A site built around an exposed β-strand poses a double chemical problem. Its backbone amides and carbonyls need hydrogen-bond partners once water is displaced, and the basic, aromatic and aliphatic side chains around them must be accommodated at the same time. The site considered here belongs to a DC1 domain-containing protein from Musaceae, and the binders are a ranked series of nanobody variants. Every structure and every change in binding described is a computed prediction rather than a measurement.

The target sequence is: MTRIRHFTHPNCVLTLTCQQSFICNGCGVAGYGNSYRCNRCDFDLHESCAKCPQSISCSMHCHSLTLTQSGGCRTCSVCCQTTSQLVYQCGPCGFVAHPLCVQGRRC

The starting nanobody is: QWQLVESGGGLVQAGGSLRLSCTASGFTFSILTMGWYRQTAGNEREWVADIDSFGRVLYADSVKGRFTISRDNAKNTVYLQMNSLKPEDTAVYYCATDRIMYAIDVDNPDYWGQGTPVTVSS

Co-folded model of the target and the binder:
Amino acid sequence: MTRIRHFTHPNCVLTLTCQQSFICNGCGVAGYGNSYRCNRCDFDLHESCAKCPQSISCSMHCHSLTLTQSGGCRTCSVCCQTTSQLVYQCGPCGFVAHPLCVQGRRC
Amino acid sequence: QWQLVESGGGLVQAGGSLRLSCTASGFTFSILTMGWYRQTAGNEREWVADIDSFGRVLYADSVKGRFTISRDNAKNTVYLQMNSLKPEDTAVYYCATDRIMYAIDVDNPDYWGQGTPVTVSS
């Protein structure tokens, strides 16, 4: 999957690009190697962030979490650091997390 | 159990208009990014336009300003309004979507309709 249209960046097509390093504009966390990138906008996504499922269950919260586009500046309930525009959340409960914190072993 | 069904193709004179429709079933339509593609004889399928779940759109340069993509989530339907048609717009038009939520593989989405032929005569 070389070129994608992703809801986090509706203005252009993102192209799979090999880079030494980047900051993911979805989750706000550093990345290395491949990113889905728009050079015109200087926008990058982790491959994993670009492929996030709509709903996920994890052991850290008793309700399913929904992938949403946040306004940023929320606090991750898993690692306690600032989130960016792509988050998993349970709206009624106020639980918010980075995609990598609920899919990976970062916590 | 999924289905994508295009309709609205046909023969039209240059400068004319057509409206294509694609109705989806077996999907959660409201979360999908929907795309339109076209294929001329002897060529690969070409991306034309897409619309995300929030209604935000992107067009290929060759159709920008002439084509308008839209969606009606209540009817599980995506539309392509094609205006100022040219003979080079003659193709089979396909709607497509992907299993990747909130995204679409621009070059090779996973789910395709059967296509609706459009012929633009000079």

Residues are numbered sequentially along each chain, not by an antibody scheme. At the start, the binder's CDR3 runs alongside the target strand, with Tyr102, Ile104 and Val106 pairing backbone to backbone with target Phe7, Arg5 and Arg3, respectively. Binder Asp50 and Asp107 form salt bridges with target Arg5 and Arg3. Each design is made from, and compared with, the incumbent, the best variant so far.

The first design puts phenylalanine in place of Asp50, the CDR2 residue that lies against target Arg5 and pairs with its charge. The mutation makes predicted binding essentially no different, and the starting nanobody remains the incumbent. The ring still meets Arg5, while binder Asp52 takes over the salt bridge, which may explain the tolerance.

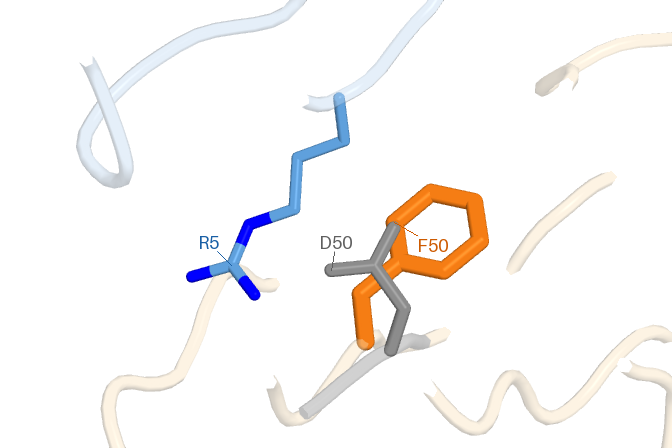
Phenylalanine in place of Asp50 beside target Arg5, with the old side chain gray, the new one orange and the target blue. Throughout, dashed lines are the polar contacts of just the one model drawn; the text counts only contacts that most of the models share.

Glycine in place of Tyr102 removes a CDR3 ring that rests on target Phe7 and Leu67. The predicted change in binding is an increase, and this design becomes the incumbent. The backbone hydrogen bond to Phe7 survives, binder Met101 moves from target Pro53 and Gln54 onto Phe7 and Leu67, and binder Ile100 reaches target Lys51. The flexible methionine may fit this hydrophobic patch better than the ring does.

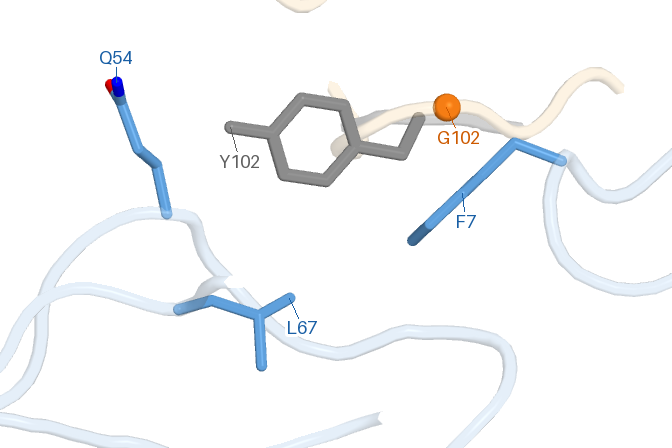
Glycine in place of Tyr102, with target Phe7, Gln54 and Leu67.

Valine in place of Asp98 alters a CDR3 residue that only grazes target Met1. With it, the binder is expected to hold the target far less firmly, and the mutation is dropped. No reliable bound arrangement emerges. So slight a contact cannot explain the loss, though the aspartate might support the loop's shape.

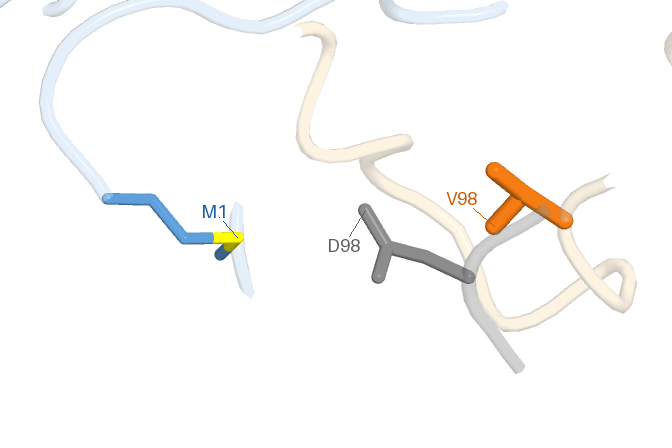
Valine in place of Asp98, with target Met1.

The next design combines serine in place of Ile100, which touches target Met1 and Lys51, with tyrosine in place of Asp107, the partner of target Arg3. Together they make predicted binding much weaker, and neither is kept. The binder cannot be placed with confidence; lost nonpolar contact, the lost salt bridge or both could be responsible.

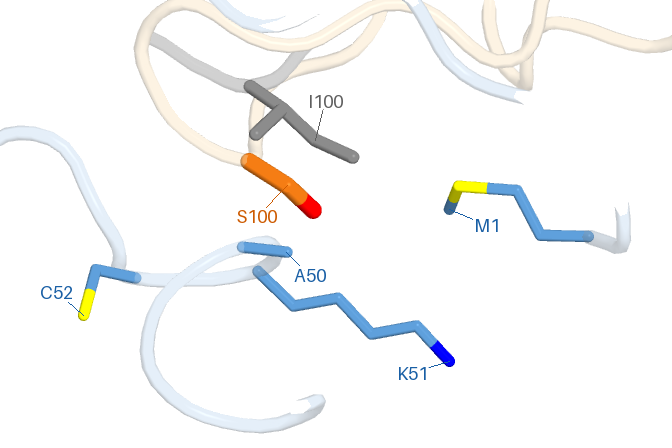
Serine in place of Ile100, with target Met1, Ala50, Lys51 and Cys52.

In CDR1, leucine in place of Ile31 reshapes a side chain lying against target Gln54. The computed effect on binding is a decrease, so isoleucine stays. Leucine still touches Gln54, now joined by binder Met101, and the contacts offer no clear cause.

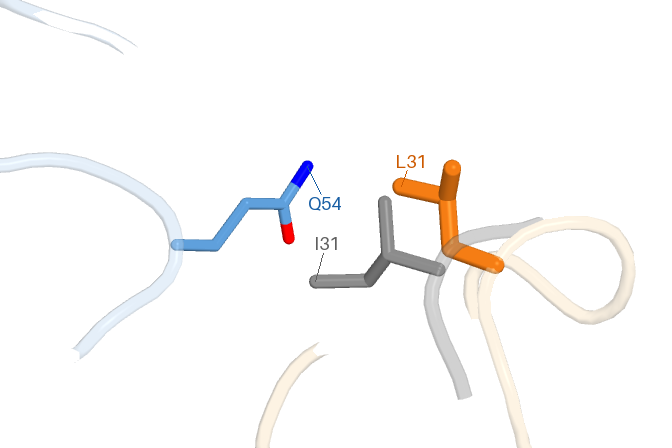
Leucine in place of Ile31, with target Gln54.

Proline in place of Asp105 changes a residue that contacts target Met1 from within the paired stretch of CDR3. With proline, the binder is predicted to hold the target much less firmly, and the incumbent stands. The complex has no dependable geometry, plausibly because proline restricts the backbone between the hydrogen-bonded Ile104 and Val106.

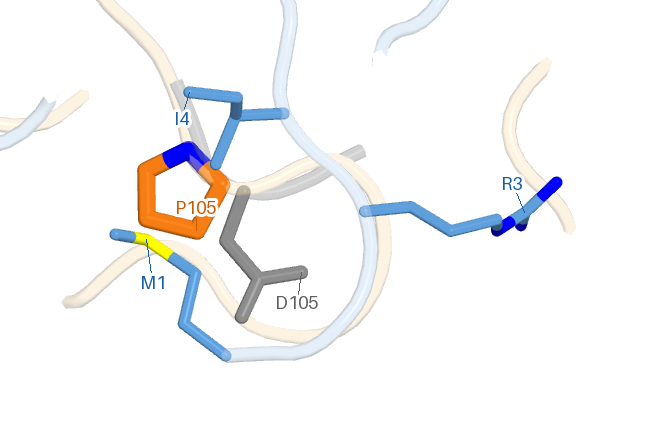
Proline in place of Asp105, with target Met1, Arg3 and Ile4.

Alanine in place of Gly102 adds a methyl group where the binder has only a backbone hydrogen bond to target Phe7. It makes modelled binding weaker, and glycine is retained. Alanine keeps the bond and touches target His6 and Phe7, but binder Met101 loses Phe7 and binder Val106 loses its packing against target Arg5. Even a small side chain seems to disturb its neighbours here.

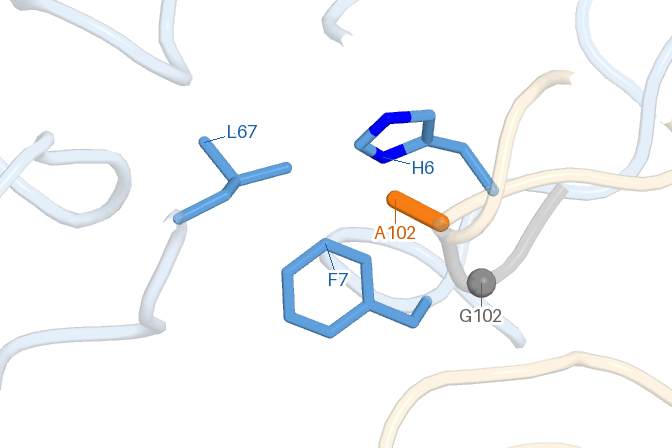
Alanine in place of Gly102, with target His6, Phe7 and Leu67.

Tyrosine in place of Leu58, a CDR2 residue against target Arg5 and Cys12, comes together with aspartate in place of Ala103, which rests on target His6. The predicted change in binding is a large decrease, and the pair is set aside. No credible complex is obtained. Burying a carboxylate against the strand could be costly, but this design does not separate the mutations.

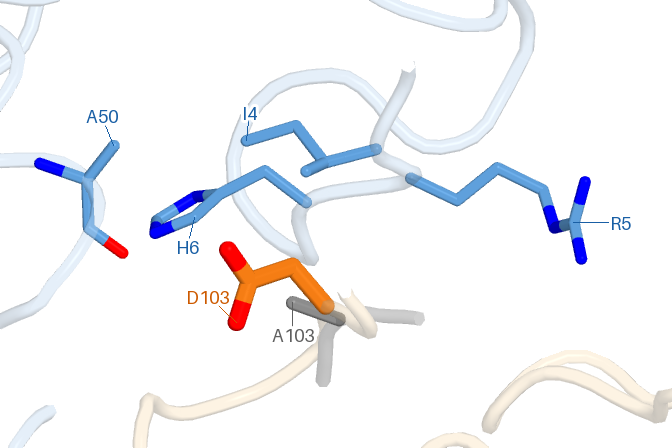
Aspartate in place of Ala103, with target Ile4, Arg5, His6 and Ala50.

Another design has isoleucine in place of Met101, which covers target Phe7 and Leu67, and valine in place of Ile104, whose backbone pairs with target Arg5. With both, the binder is expected to hold the target less firmly, so the incumbent is unchanged. Val104 preserves the pairing, but Ile101 merely brushes target Gln54. The binder shifts, its Trp47 meeting target Val13 while its Ile31 and Phe54 leave target Gln54 and Phe7. Losing methionine's reach is a plausible cause, though not an isolated one.

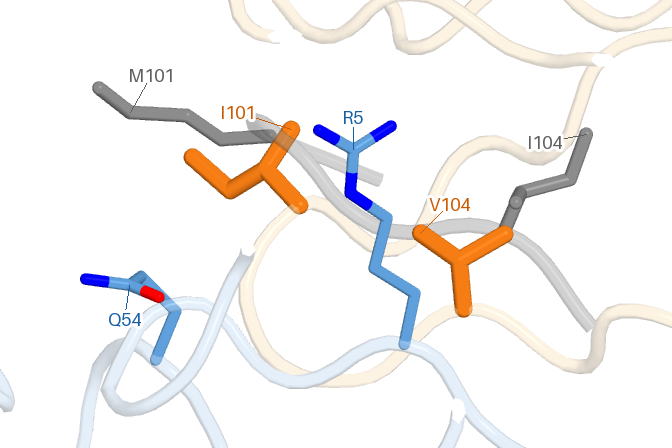
Isoleucine in place of Met101 and valine in place of Ile104, with target Arg5 and Gln54 and the old binder laid onto the new pose.

Tyrosine in place of Phe54 adds a hydroxyl to a CDR2 ring that touches target Phe7 and Gln69. Predicted binding is about the same, and phenylalanine stays. The tyrosine exchanges that packing for a hydrogen bond to Gln69, apparently an even trade.

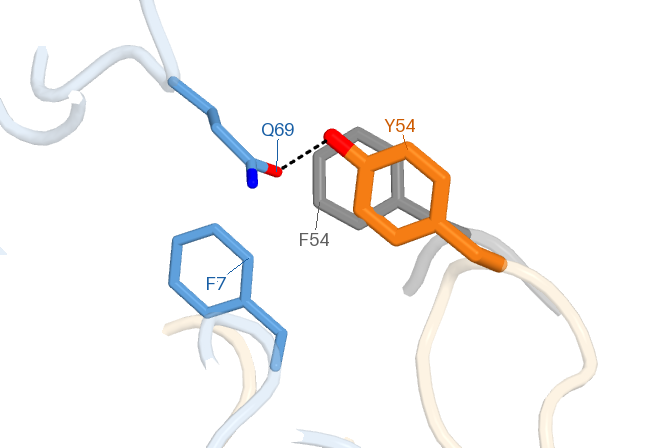
Tyrosine in place of Phe54, with target Phe7 and Gln69.

Histidine in place of Ile31 brings a polar ring to the contact with target Gln54. The computed change in binding is a decrease, and the mutation is not adopted. Histidine both touches and hydrogen-bonds to Gln54, while binder Met101 gains Gln54 and loses target Phe7. The new bond may not repay the cost of desolvating its partners.

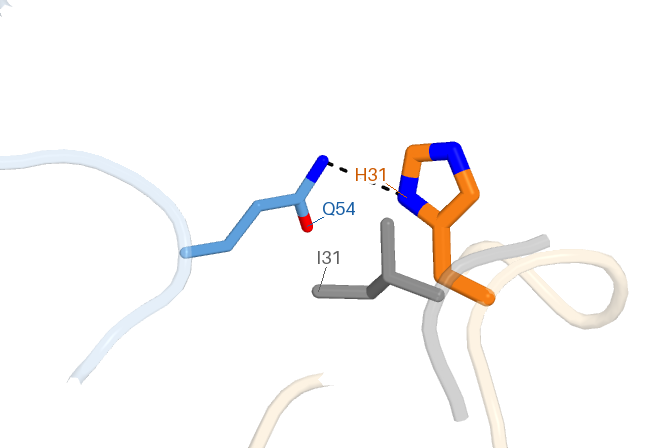
Histidine in place of Ile31, with target Gln54.

Glycine in place of Asp105 deletes the side chain that meets target Met1. With glycine, the binder is predicted to hold the target far less firmly, and the design is discarded. Its position on the target is unresolved. Glycine and proline are both poor strand formers, which suggests that backbone conformation matters here.

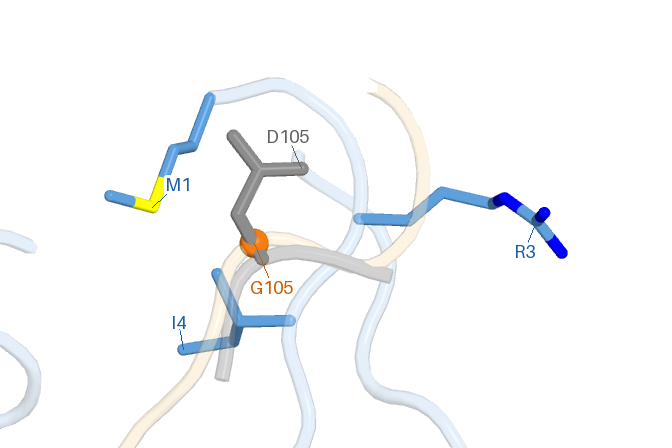
Glycine in place of Asp105, with target Met1, Arg3 and Ile4.

Phenylalanine in place of Gly102 returns a ring to the backbone partner of target Phe7. This makes predicted binding weaker, so glycine remains. The hydrogen bond persists and the ring covers target Phe7, Gln54 and Leu67, but binder Met101 loses Phe7 and Leu67. Tyrosine, alanine and phenylalanine all trail glycine, consistent with a need for room or backbone freedom.

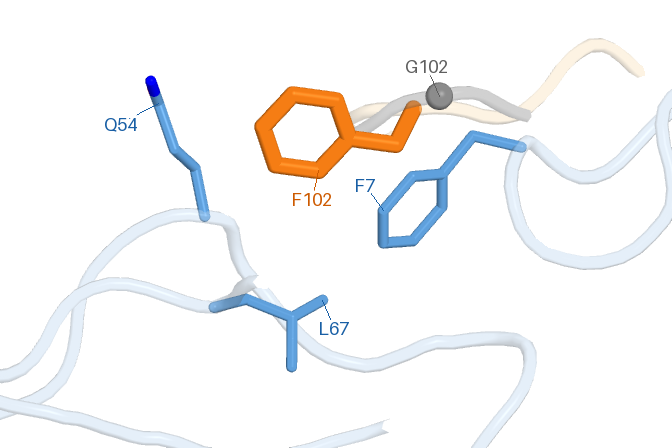
Phenylalanine in place of Gly102, with target Phe7, Gln54 and Leu67.

Glycine in place of Asp105 is next paired with tyrosine in place of Asp107, changing the contact with target Met1 and the salt bridge to target Arg3. The modelled effect on binding is a large decrease, and the incumbent stays. No trustworthy complex results. Since Gly105 does this alone, little can be inferred about Tyr107.

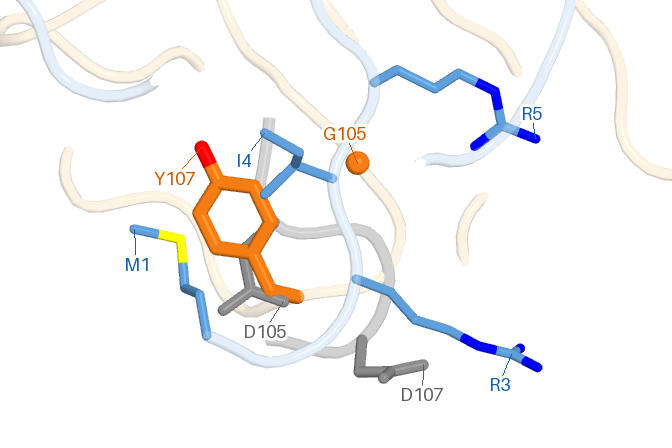
Tyrosine in place of Asp107 and glycine in place of Asp105, with target Met1, Arg3, Ile4 and Arg5.

Tyrosine in place of Leu58, which lies on target Arg5 and Cys12, now accompanies methionine in place of Asp105, which lies on target Met1. With these, the binder is expected to hold the target more firmly, and both pass into the new incumbent. Tyr58 stays against Arg5 and hydrogen-bonds to the backbone of target Pro10, while Met105 reaches target Ile4, Tyr36 and Lys51. Among other adjustments, binder Met101 leaves target Phe7 and pairs its backbone with target Cys52, and binder Arg56 loses its hydrogen bond to Phe7. The added hydroxyl and the longer, strand-compatible nonpolar side chain may each help, but neither can be credited alone.

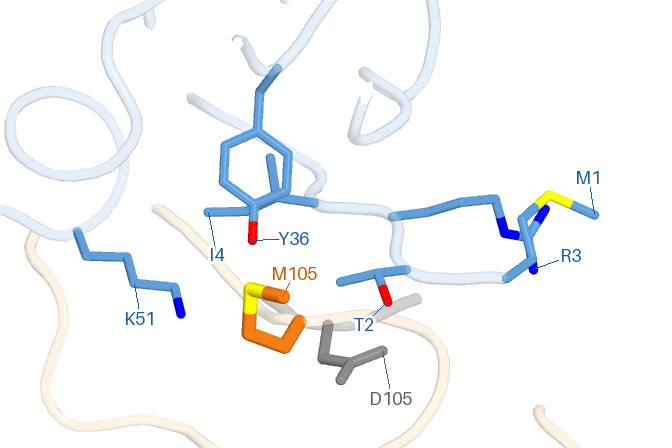
Methionine in place of Asp105, with target Met1, Thr2, Arg3, Ile4, Tyr36 and Lys51.

Tyrosine in place of Ala103 enlarges a CDR3 residue that now touches target Ile4 and His6. The mutation makes predicted binding stronger and is carried forward. The ring keeps those contacts and extends to Ala50 and Lys51 in the target's helix. Binder Met105 moves from target Ile4 and Tyr36 towards Thr2, and binder Met101 gives up its bond to target Cys52. The ring probably fills space between strand and helix that alanine leaves open and a short, charged aspartate would suit poorly.

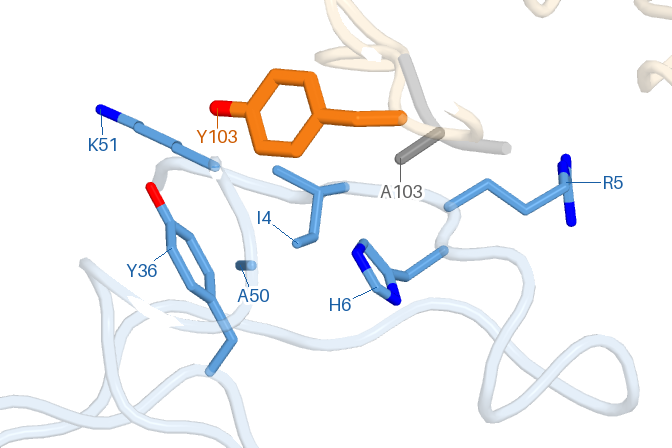
Tyrosine in place of Ala103, with target Ile4, Arg5, His6, Tyr36, Ala50 and Lys51.

Tyrosine in place of Phe54 recurs on this incumbent, where the original ring rests on target Phe7. The predicted change in binding is negligible, and phenylalanine is kept. Tyrosine only skims target Phe7 and Gln69, suggesting that close packing here contributes little.

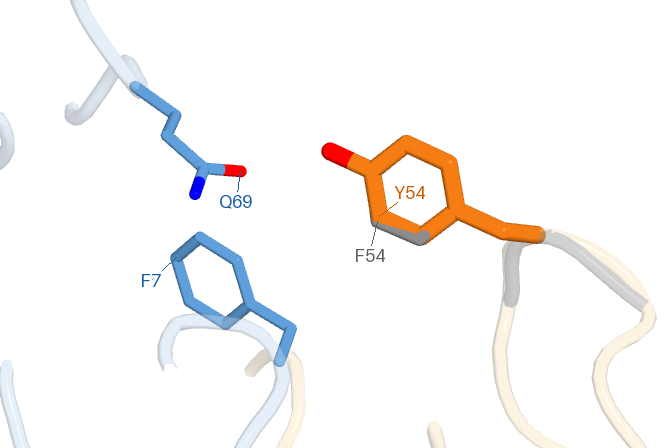
Tyrosine in place of Phe54, with target Phe7 and Gln69.

Leucine in place of Ile31 also recurs, at the same contact with target Gln54. With leucine, the binder is again predicted to hold the target less firmly, and the incumbent stands. The contact persists and so does not explain the loss. A preference for β-branching would fit both the leucine and histidine results, but remains conjecture.

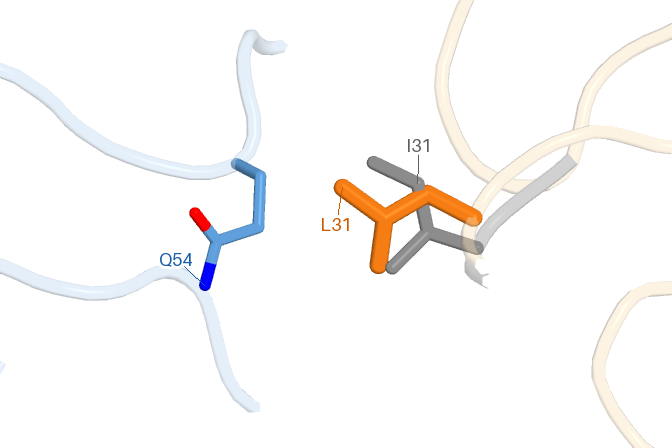
Leucine in place of Ile31, with target Gln54.

The best design overall carries Tyr58, Gly102, Tyr103 and Met105. Its predicted binding ranks far above that of the starting nanobody, and its interface is modelled with confidence.

Its sequence is: QWQLVESGGGLVQAGGSLRLSCTASGFTFSILTMGWYRQTAGNEREWVADIDSFGRVYYADSVKGRFTISRDNAKNTVYLQMNSLKPEDTAVYYCATDRIMGYIMVDNPDYWGQGTPVTVSS

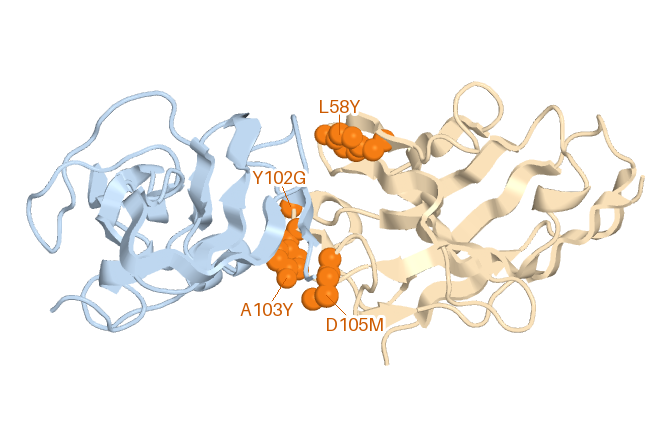
The whole final complex, with the target pale blue, the binder pale orange and the side chains that differ from the start as orange spheres.

For this target, the predictions favor a CDR3 whose backbone at positions 102, 104 and 106 pairs with target Phe7, Arg5 and Arg3. Along that loop they favor glycine at 102, a flexible methionine at 101 reaching target Leu67, and tyrosine at 103 spanning strand and helix. Methionine at 105 and a hydrogen-bonding tyrosine at 58 are supported as a pair, and isoleucine is preferred at 31. Binder carboxylates meet target Arg3 and Arg5, although Asp50 appears replaceable with Asp52 nearby and Asp107 is never varied alone. Binder position 54 accepts either phenylalanine or tyrosine. The predictions disfavor side chains at 102, glycine or proline at 105, and valine at 98. Serine at 100, isoleucine at 101, aspartate at 103, valine at 104 and tyrosine at 107 warrant caution, though the evidence against them comes only from combined mutations.